Variants of an antibody Fv modelled against a cupin domain-containing protein

The target was an (S)-ureidoglycine aminohydrolase cupin domain-containing protein, modelled with this sequence: MVKATVMSDATTADPGKHILKSTSTTPGQTEVSQGLWGGNGLRTGIWEVTPGTFTSTRDGYNEICQILSGTATITESNGNSFDIGPGSLFVTPAGWEGTWTIHTTLRKMWVVQDISGAVD

The starting Fv, numbered sequentially along each chain, was: VH: QVQLQQSGPRLVRPSQTLSLTCAISGDSVGNSYRIWSWIRQSPSRGLEWLGRTSYRSKWYNDYAVSVKSRITVNPDTSRNQFTLQLNSVTPEDTALYYCARERPVPASDILVYWGQGTLVTVSS VL: QSALTQPASVSGSPGQSITISCTGTSSDDVSMDYVSWYQQHPDKAPKVLLYDVSFRPSGVSSRFSGSKSGNTASLTISGLQAEDQADYHCSSAGINEYLVFGGGTKLTVL

Predicted starting complex, target first:
């Protein structure tokens, strides 16, 4: 029998141990990612990050996410910017490049779909 | 595609400065979404990440604790390359040195594009 | 001393499955949720096999799989082949360092 995988409260679940945010420009900014489920090029989980600014890319995958808590400003590589907060649902498709400026500790649920075979 | 070509001397005397260059083709060292790193490998220590340079509105450098007092990584946008300088070398710095580009993946970073490697011997 | 411990060597016969372990020596120094695996043949740079514990890039054989239990990640190679004879390195994100490697494991195919 195929069974569901559930995280009863993604907003408050323990996301695990934070590590330094590799692409951060803010000293001491940390992040954590906790996977819930994955297979066949599709993965989902939660992610959390402390205040600060970092660069982000989508090399060979799409990401759909919804913000569970916290706020940020997204600035895209073309200069466009917008604010996100609890309830925001958005997609960063493959090839996307941008900067996240986190104002208050932010948590998102994410879904990642691999669309490229080669690491290139 | 992205290629990393290393150059530099293979023999360095103790107390001198080890200097290696990594030339980039198919990408730019100043690309704000890239991180450029140096790694070395020896039989006694295995692979060791040494440090990196990246441009995000300004240049950032991060160095491993074990070498941070002696290491400098310098980008050069005009030649599209980045260099490693390791001061005051000893025979324990004998290793195979690699440059690489880090690639962020959803939860971590990986090293996908590597230079060909340069074996540097530190001896009298 | 590395924060990630791997066995120095492992051996197996063609067609068998083998497992290589990578254990965090302190949970305060590394996160085992970010483990990657690299294969390195003699005189060549390492090549990524897996990242984020179990994720296999396209172009990497499905004979390579990854898992984690507690503070130990595992690389499993099924259907062992002669070309699998190589060095295998694990890496992860450190709490205070961006990238930490294990000591490496030499796989001999008998």
């Amino acid at each position: 029998m195929v069974k569901a995988t559930v995280m009863s409260d993604a907003t408050t679940a323990d996301p695990g141990k934070h590590i330094l945010k590799s692409t951060s420009t803010t000293p001491g900014q940390t992040e954590v990612s906790q996977g819930l489920w994955g297979g066949n090029g599709l993965r989902t989980g939660i992610w959390e990050v402390t205040p600060g600014t970092f660069t982000s890319t989508r090399d060979g995958y799409n990401e759909i996410c919804q913000i569970l808590s916290g706020t940020a400003t997204i600035t895209e590589s073309n200069g466009n910017s917008f604010d996100i907060g609890p309830g925001s649902l958005f997609v960063t498709p493959a090839g996307w490049e941008g900067t996240w400026t986190i104002h208050t500790t932010l948590r998102k649920m994410w879904v990642v779909q691999d669309i490229s075979g080669a690491v290139d | 595609q992205v290629q990393l070509q290393q150059s530099g001397p293979r023999l360095v005397r103790p107390s001198q400065t080890l200097s290696l260059t990594c030339a980039i083709s198919g990408d730019s060292v100043g690309n704000s979404y890239r991180i450029w790193s140096w790694i070395r490998q020896s039989p006694s220590r295995g692979l060791e990440w040494l440090g990196r340079t990246s441009y995000r509105s300004k240049w950032y450098n991060d160095y491993a604790v074990s070498v941070k007092s002696r290491i400098t990584v310098n980008p050069d946008t005009s030649r599209n390359q980045f260099t490693l300088q390791l001061n005051s070398v000893t025979p324990e710095d004998t290793a195979l040195y690699y440059c690489a580009r880090e690639r962020p993946v959803p939860a971590s970073d990986i090293l996908v594009y590597w230079g060909q490697g340069t074996l540097v011997t530190v001896s009298s | 001393q590395s924060a990630l411990t791997q066995p120095a060597s492992v051996s197996g016969s063609p067609g068998q499955s083998i497992t290589i372990s990578c254990t965090g020596t302190s949970s305060d120094d590394v996160s085992m949720d970010y483990v990657s695996w690299y294969q390195q043949h003699p005189d060549k740079a390492p090549k990524v096999l897996l990242y984020d514990v179990s994720f296999r890039p396209s172009g990497v054989s499905s004979r390579f799989s990854g898992s984690k239990s507690g503070n130990t990640a595992s690389l499993t190679i099924s259907g062992l082949q002669a070309e699998d004879q190589a060095d295998y390195h694990c890496s992860s994100a450190g709490i205070n360092e961006y990238l930490v490697f294990g000591g490496g494991t030499k796989l001999t195919v008998l």

All structures and effects on binding described here were computed rather than measured.

The first mutant combined heavy-chain Tyr33Phe with light-chain Gly94Thr. The tyrosine had rested against target Thr55, Thr57, Ser77, Glu97 and Gly98, while the glycine grazed target Ile19. The pair was computed to be favorable and became the template. The phenylalanine kept all of the tyrosine's contacts except Ser77, suggesting that the hydroxyl was dispensable. The threonine formed a backbone-to-backbone hydrogen bond with target Leu20, which may have anchored its loop.

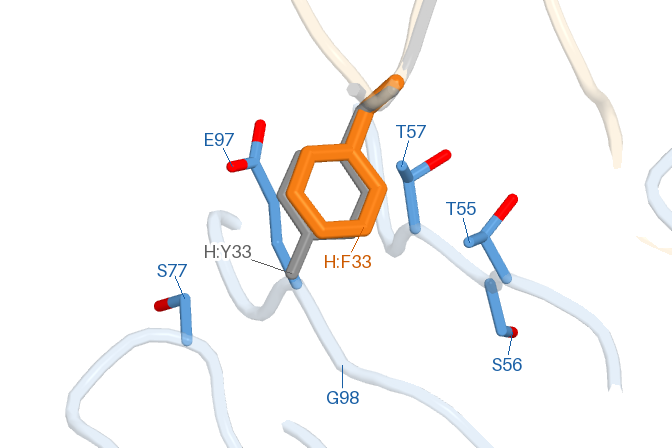
Heavy-chain Tyr33Phe, with the old side chain in gray, the new one in orange and target residues, including Thr55, Thr57 and Glu97, in blue. Dashes in these pictures mark polar contacts in a single prediction; the text follows the consensus of the predictions, so the two can differ.

The second mutant carried light-chain Tyr51His and Glu97Ser. The framework tyrosine had contacted target Val119, and the CDR-L3 glutamate had scarcely reached target Leu20. This mutant was predicted to bind more tightly and replaced the template. The histidine met target Arg43, the serine met target Ser22, and heavy-chain Arg101 gained a salt bridge to target Asp59. The Fv also shifted, so the smaller side chains may have helped by letting it settle differently.

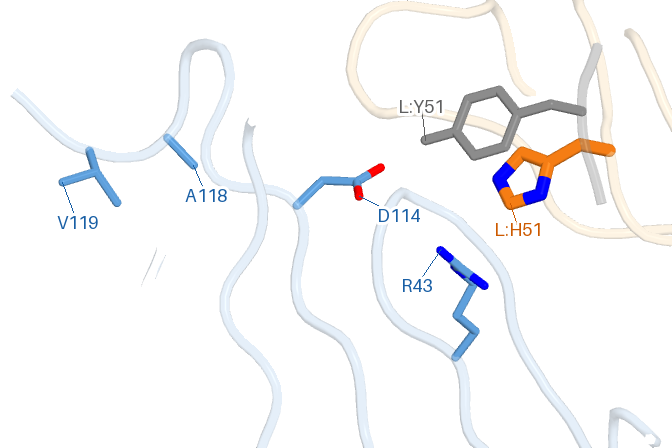
Light-chain Tyr51His with target Arg43, Asp114, Ala118 and Val119.

Heavy-chain Arg56Leu and Pro106Gly came next. The arginine, in CDR-H2, had hydrogen-bonded to the backbone of target Ser22, Thr23 and Ser24 and also touched Thr25 and Thr55; the proline, in CDR-H3, had lain against target Trp110. The changes were predicted to destabilize the complex greatly and were dropped. Leucine still reached target Thr25 and Thr55, while glycine only brushed target Glu31. A leucine side chain cannot donate hydrogen bonds, a plausible cause, although the two changes were not separated.

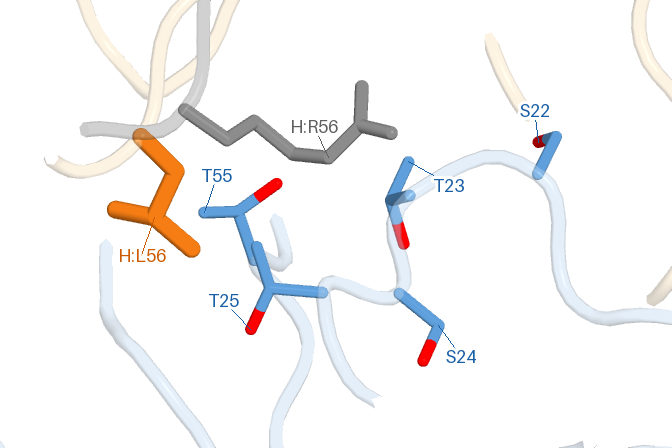
Heavy-chain Arg56Leu with target Ser22 to Thr25 and Thr55.

The fourth mutant paired heavy-chain Asp109Gln with light-chain Ser97Thr. Both original residues had contacted target Ser22, the CDR-H3 aspartate through a hydrogen bond. The result was computed to be strongly unfavorable, and the template stood. Glutamine lost that bond, and heavy-chain Ser32 lost its bond to target Thr55. These losses may have outweighed the threonine's added contact with target Leu20.

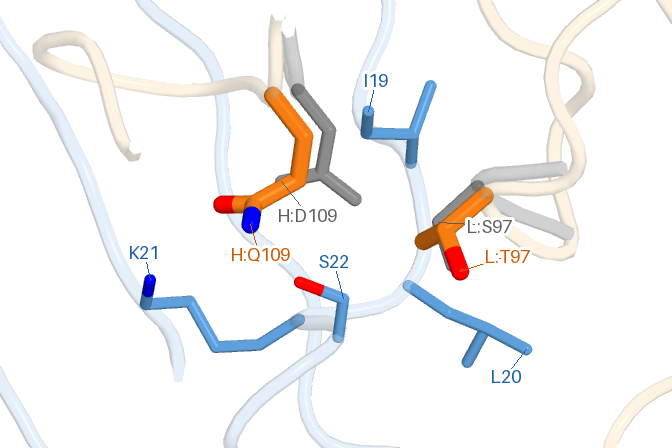
Light-chain Ser97Thr and heavy-chain Asp109Gln with target Ile19 to Ser22.

Heavy-chain Pro106Gly was then combined with light-chain Asp33Asn. The proline had contacted target Trp110, and the CDR-L1 aspartate had lightly touched target Gly16 and Lys17. The pair was predicted to stabilize the complex, and both changes entered the template. Glycine again only grazed target Glu31, but asparagine hydrogen-bonded to the backbone of target Pro15 and Ser33. Its amide can donate to backbone carbonyls where a carboxylate cannot, which may explain the gain. The result also pointed to Arg56Leu as the likelier liability in the third mutant.

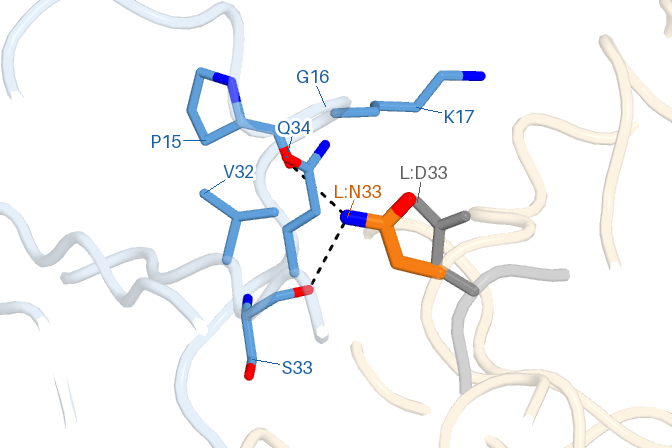
Light-chain Asp33Asn with target Pro15 to Lys17 and Val32 to Gln34.

The sixth mutant introduced heavy-chain Arg56Asn and light-chain Tyr34Val. In the template, the arginine bonded to the backbone of target Ser22 and Ser24 and touched Thr23; the tyrosine lay against target Ile19 and Ser33 and bonded to the latter's backbone. The mutant was predicted to bind much more weakly and was set aside. Asparagine touched only target Thr25, and valine had no stable partner. Both were probably too short to reach the original sites.

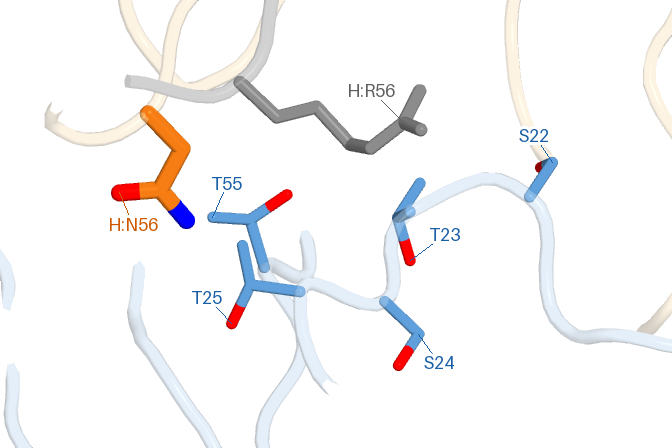
Heavy-chain Arg56Asn with target Ser22 to Thr25 and Thr55.

Heavy-chain Arg56Phe was tested with light-chain Phe55Leu. The arginine had held the target's Ser22 to Ser24 loop, while the CDR-L2 phenylalanine had covered target Gly35, Trp37, Gly38, Arg43 and Trp110. The combination was computed to be highly unfavorable and was not kept. The new heavy-chain ring touched target Thr23 without hydrogen bonding, and leucine retained only target Trp37 and Arg43. Either the missing bonds or the reduced packing could have been responsible.

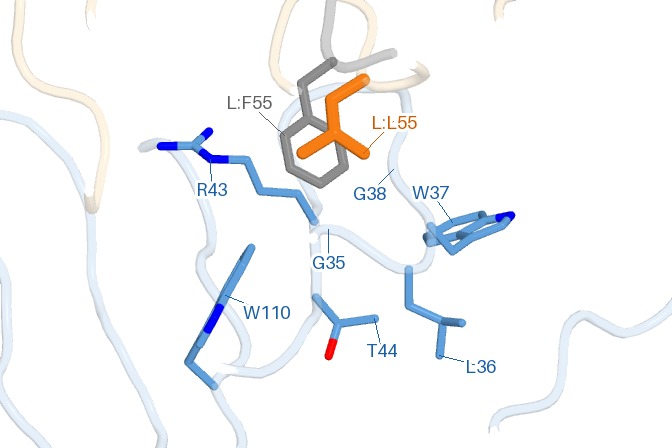
Light-chain Phe55Leu with target residues including Gly35, Trp37, Arg43 and Trp110.

The eighth mutant joined light-chain Ser31Asp to Phe55Leu. The serine had been in marginal contact with target Lys17 and Ile19, and the phenylalanine had occupied the patch around target Trp37. These changes were predicted to destabilize the complex markedly, leaving the template unchanged. Aspartate only skimmed target Lys17 and formed no salt bridge, while light-chain Asn33 lost its bond to target Pro15. Leucine again covered less of the patch, suggesting that a flat ring suited it better.

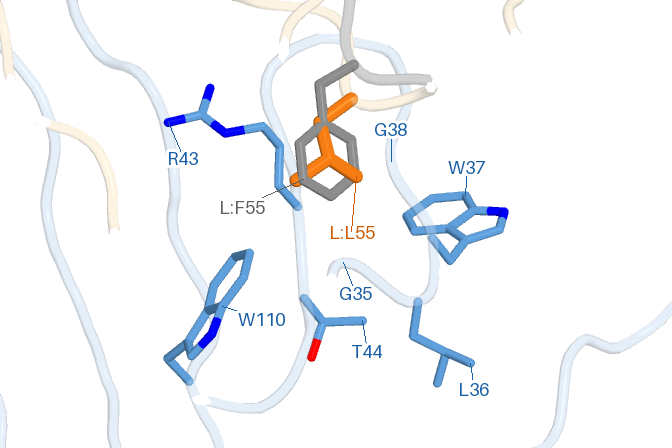
Light-chain Phe55Leu with target Gly35 to Gly38, Arg43, Thr44 and Trp110.

Light-chain Val30Trp and Tyr34Arg both altered CDR-L1. The valine had hardly touched target Lys17, whereas the tyrosine had engaged target Ile19 and Ser33. This mutant was predicted to bind more weakly and was discarded. Tryptophan gained no contact despite its size. Arginine kept target Ile19 and formed a salt bridge with target Glu31, which apparently did not make up for losing the packing and hydrogen bond at target Ser33.

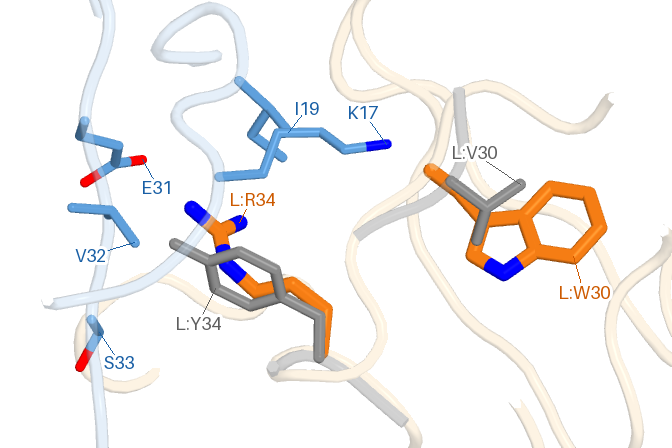
Light-chain Tyr34Arg and Val30Trp with target Lys17, Ile19 and Glu31 to Ser33.

The tenth mutant carried heavy-chain Val112Met and light-chain Ser97Asp, at positions that had contacted target Val119 and Leu20, respectively. The pair was computed to be roughly neutral, and the template was retained. Methionine preserved the hydrophobic contact. Aspartate reached target Ile19 and hydrogen-bonded to target Ser22, but both it and light-chain Asn96 lacked the earlier contact with target Leu20, so gains and losses may have cancelled.

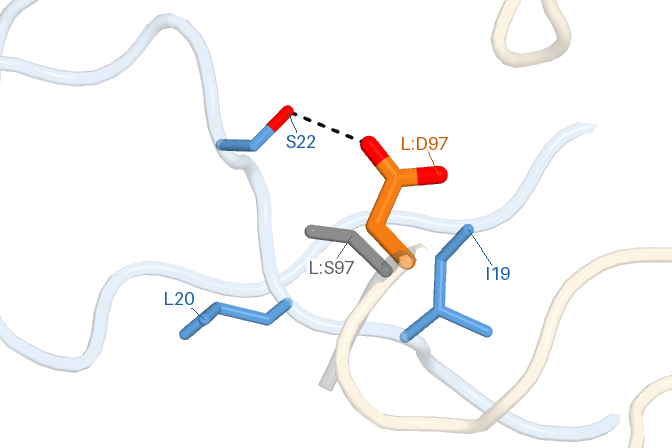
Light-chain Ser97Asp with target Ile19, Leu20 and Ser22.

The same partners of target Val119 and Leu20 were then replaced through heavy-chain Val112Glu and light-chain Ser97Glu. The mutant was predicted to bind far more weakly and was not adopted. The heavy-chain glutamate made no lasting contact, and the light-chain one only brushed target Leu20. The Fv shifted, and light-chain Phe55 lost target Gly35 and Trp37. Long, charged side chains probably matched the target's valine and leucine poorly.

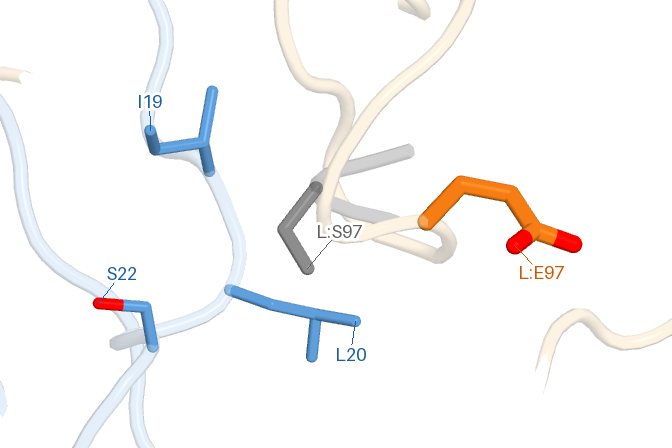
Light-chain Ser97Glu with target Ile19, Leu20 and Ser22.

The twelfth mutant combined heavy-chain Arg56Gln with light-chain Ile95Trp. The arginine had bonded to target Ser22 and Ser24; the isoleucine had leaned on target Lys17 and shared a backbone hydrogen bond with target Leu20. The changes were computed to be unfavorable and were left out. Glutamine kept only a contact with target Thr23, and tryptophan kept only the backbone bond. Every replacement of heavy-chain Arg56 had thus lost its hydrogen bonds, suggesting a need for both reach and a guanidinium group, although none was tested alone.

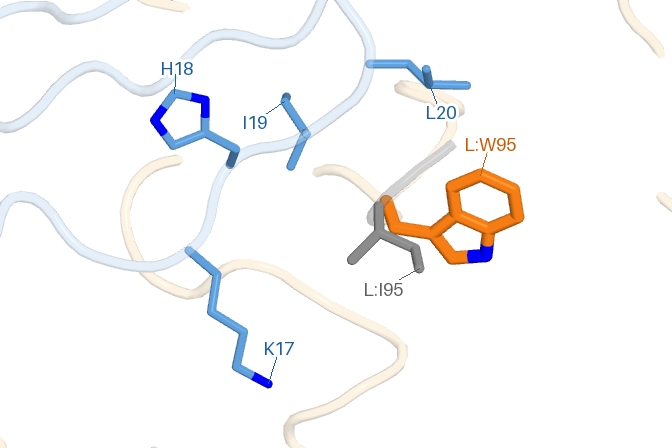
Light-chain Ile95Trp with target Lys17 to Leu20.

Light-chain His51Phe and Phe55Leu followed. Both original residues had touched target Arg43, with the phenylalanine extending across the Trp37 patch. The pair was predicted to destabilize the complex, and the template stayed as it was. Each new residue contacted only target Arg43, and heavy-chain Asp109 came close to target Asp59. Lost packing and charge repulsion may both have contributed.

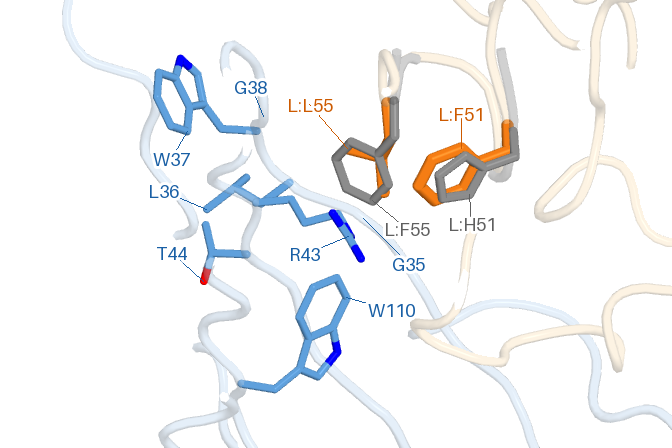
Light-chain Phe55Leu and His51Phe with target residues including Trp37, Arg43 and Trp110.

The fourteenth mutant carried light-chain Phe55Trp and Ala93Lys. The phenylalanine had spanned the same patch, and the CDR-L3 alanine had grazed target Ile19. The mutant was predicted to bind more weakly and was not carried forward. Lysine made fuller contact with target Ile19, but tryptophan touched only target Arg43. The larger ring may not have fitted where phenylalanine lay, though a cost from the lysine could not be excluded.

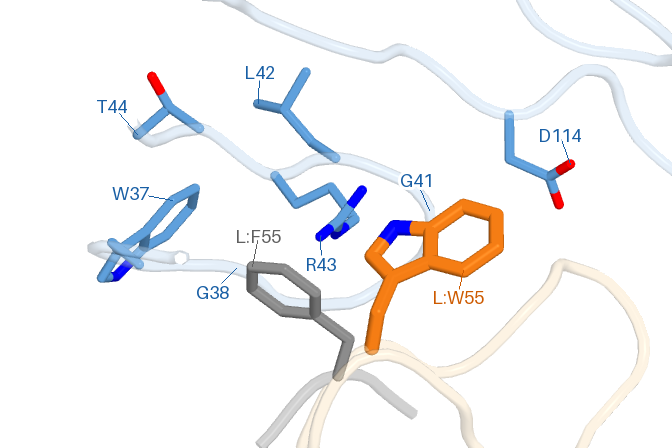
Light-chain Phe55Trp with target residues including Trp37, Gly38, Arg43 and Asp114.

The best design overall was the fifth mutant, carrying heavy-chain Tyr33Phe and Pro106Gly and light-chain Asp33Asn, Tyr51His, Gly94Thr and Glu97Ser. It was predicted to bind much more tightly than the starting Fv, with a confidently modelled interface. Its sequence was: VH: QVQLQQSGPRLVRPSQTLSLTCAISGDSVGNSFRIWSWIRQSPSRGLEWLGRTSYRSKWYNDYAVSVKSRITVNPDTSRNQFTLQLNSVTPEDTALYYCARERPVGASDILVYWGQGTLVTVSS VL: QSALTQPASVSGSPGQSITISCTGTSSDDVSMNYVSWYQQHPDKAPKVLLHDVSFRPSGVSSRFSGSKSGNTASLTISGLQAEDQADYHCSSATINSYLVFGGGTKLTVL

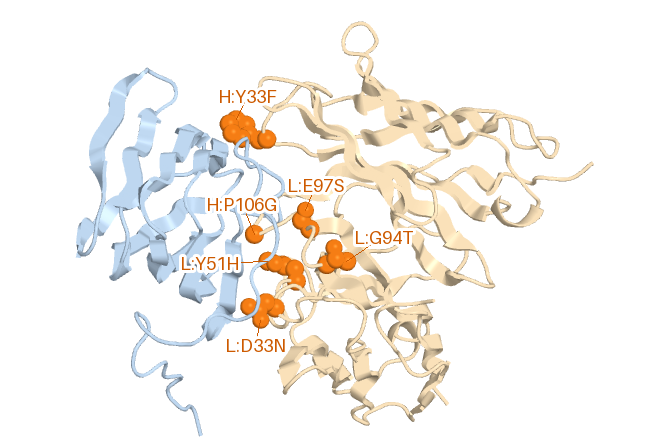
The final complex, with the target in pale blue, the Fv in pale orange and side chains that differ from the start as orange spheres.

Overall, the predictions favored hydrogen bonds to the target's backbone: from heavy-chain Arg56 to Ser22 and Ser24, from light-chain Asn33 to Pro15 and Ser33, from light-chain Tyr34 to Ser33, and from the backbone of light-chain Ile95 to Leu20. They also favored phenylalanine at light-chain position 55, across the target's Trp37 patch, and at heavy-chain position 33, beside target Thr55 to Thr57. Light-chain His51 lay against target Arg43, and heavy-chain Arg34 and Arg101 paired with target Asp59 and Asp120, respectively. Valine or methionine suited heavy-chain position 112, facing target Val119, and a short serine or aspartate suited light-chain position 97.

The predictions disfavored mutants that replaced heavy-chain Arg56 or Asp109, replaced light-chain Tyr34 or Phe55, or placed glutamates opposite target Val119 and Leu20. Because all changes came in pairs, these preferences at single positions remained inferences.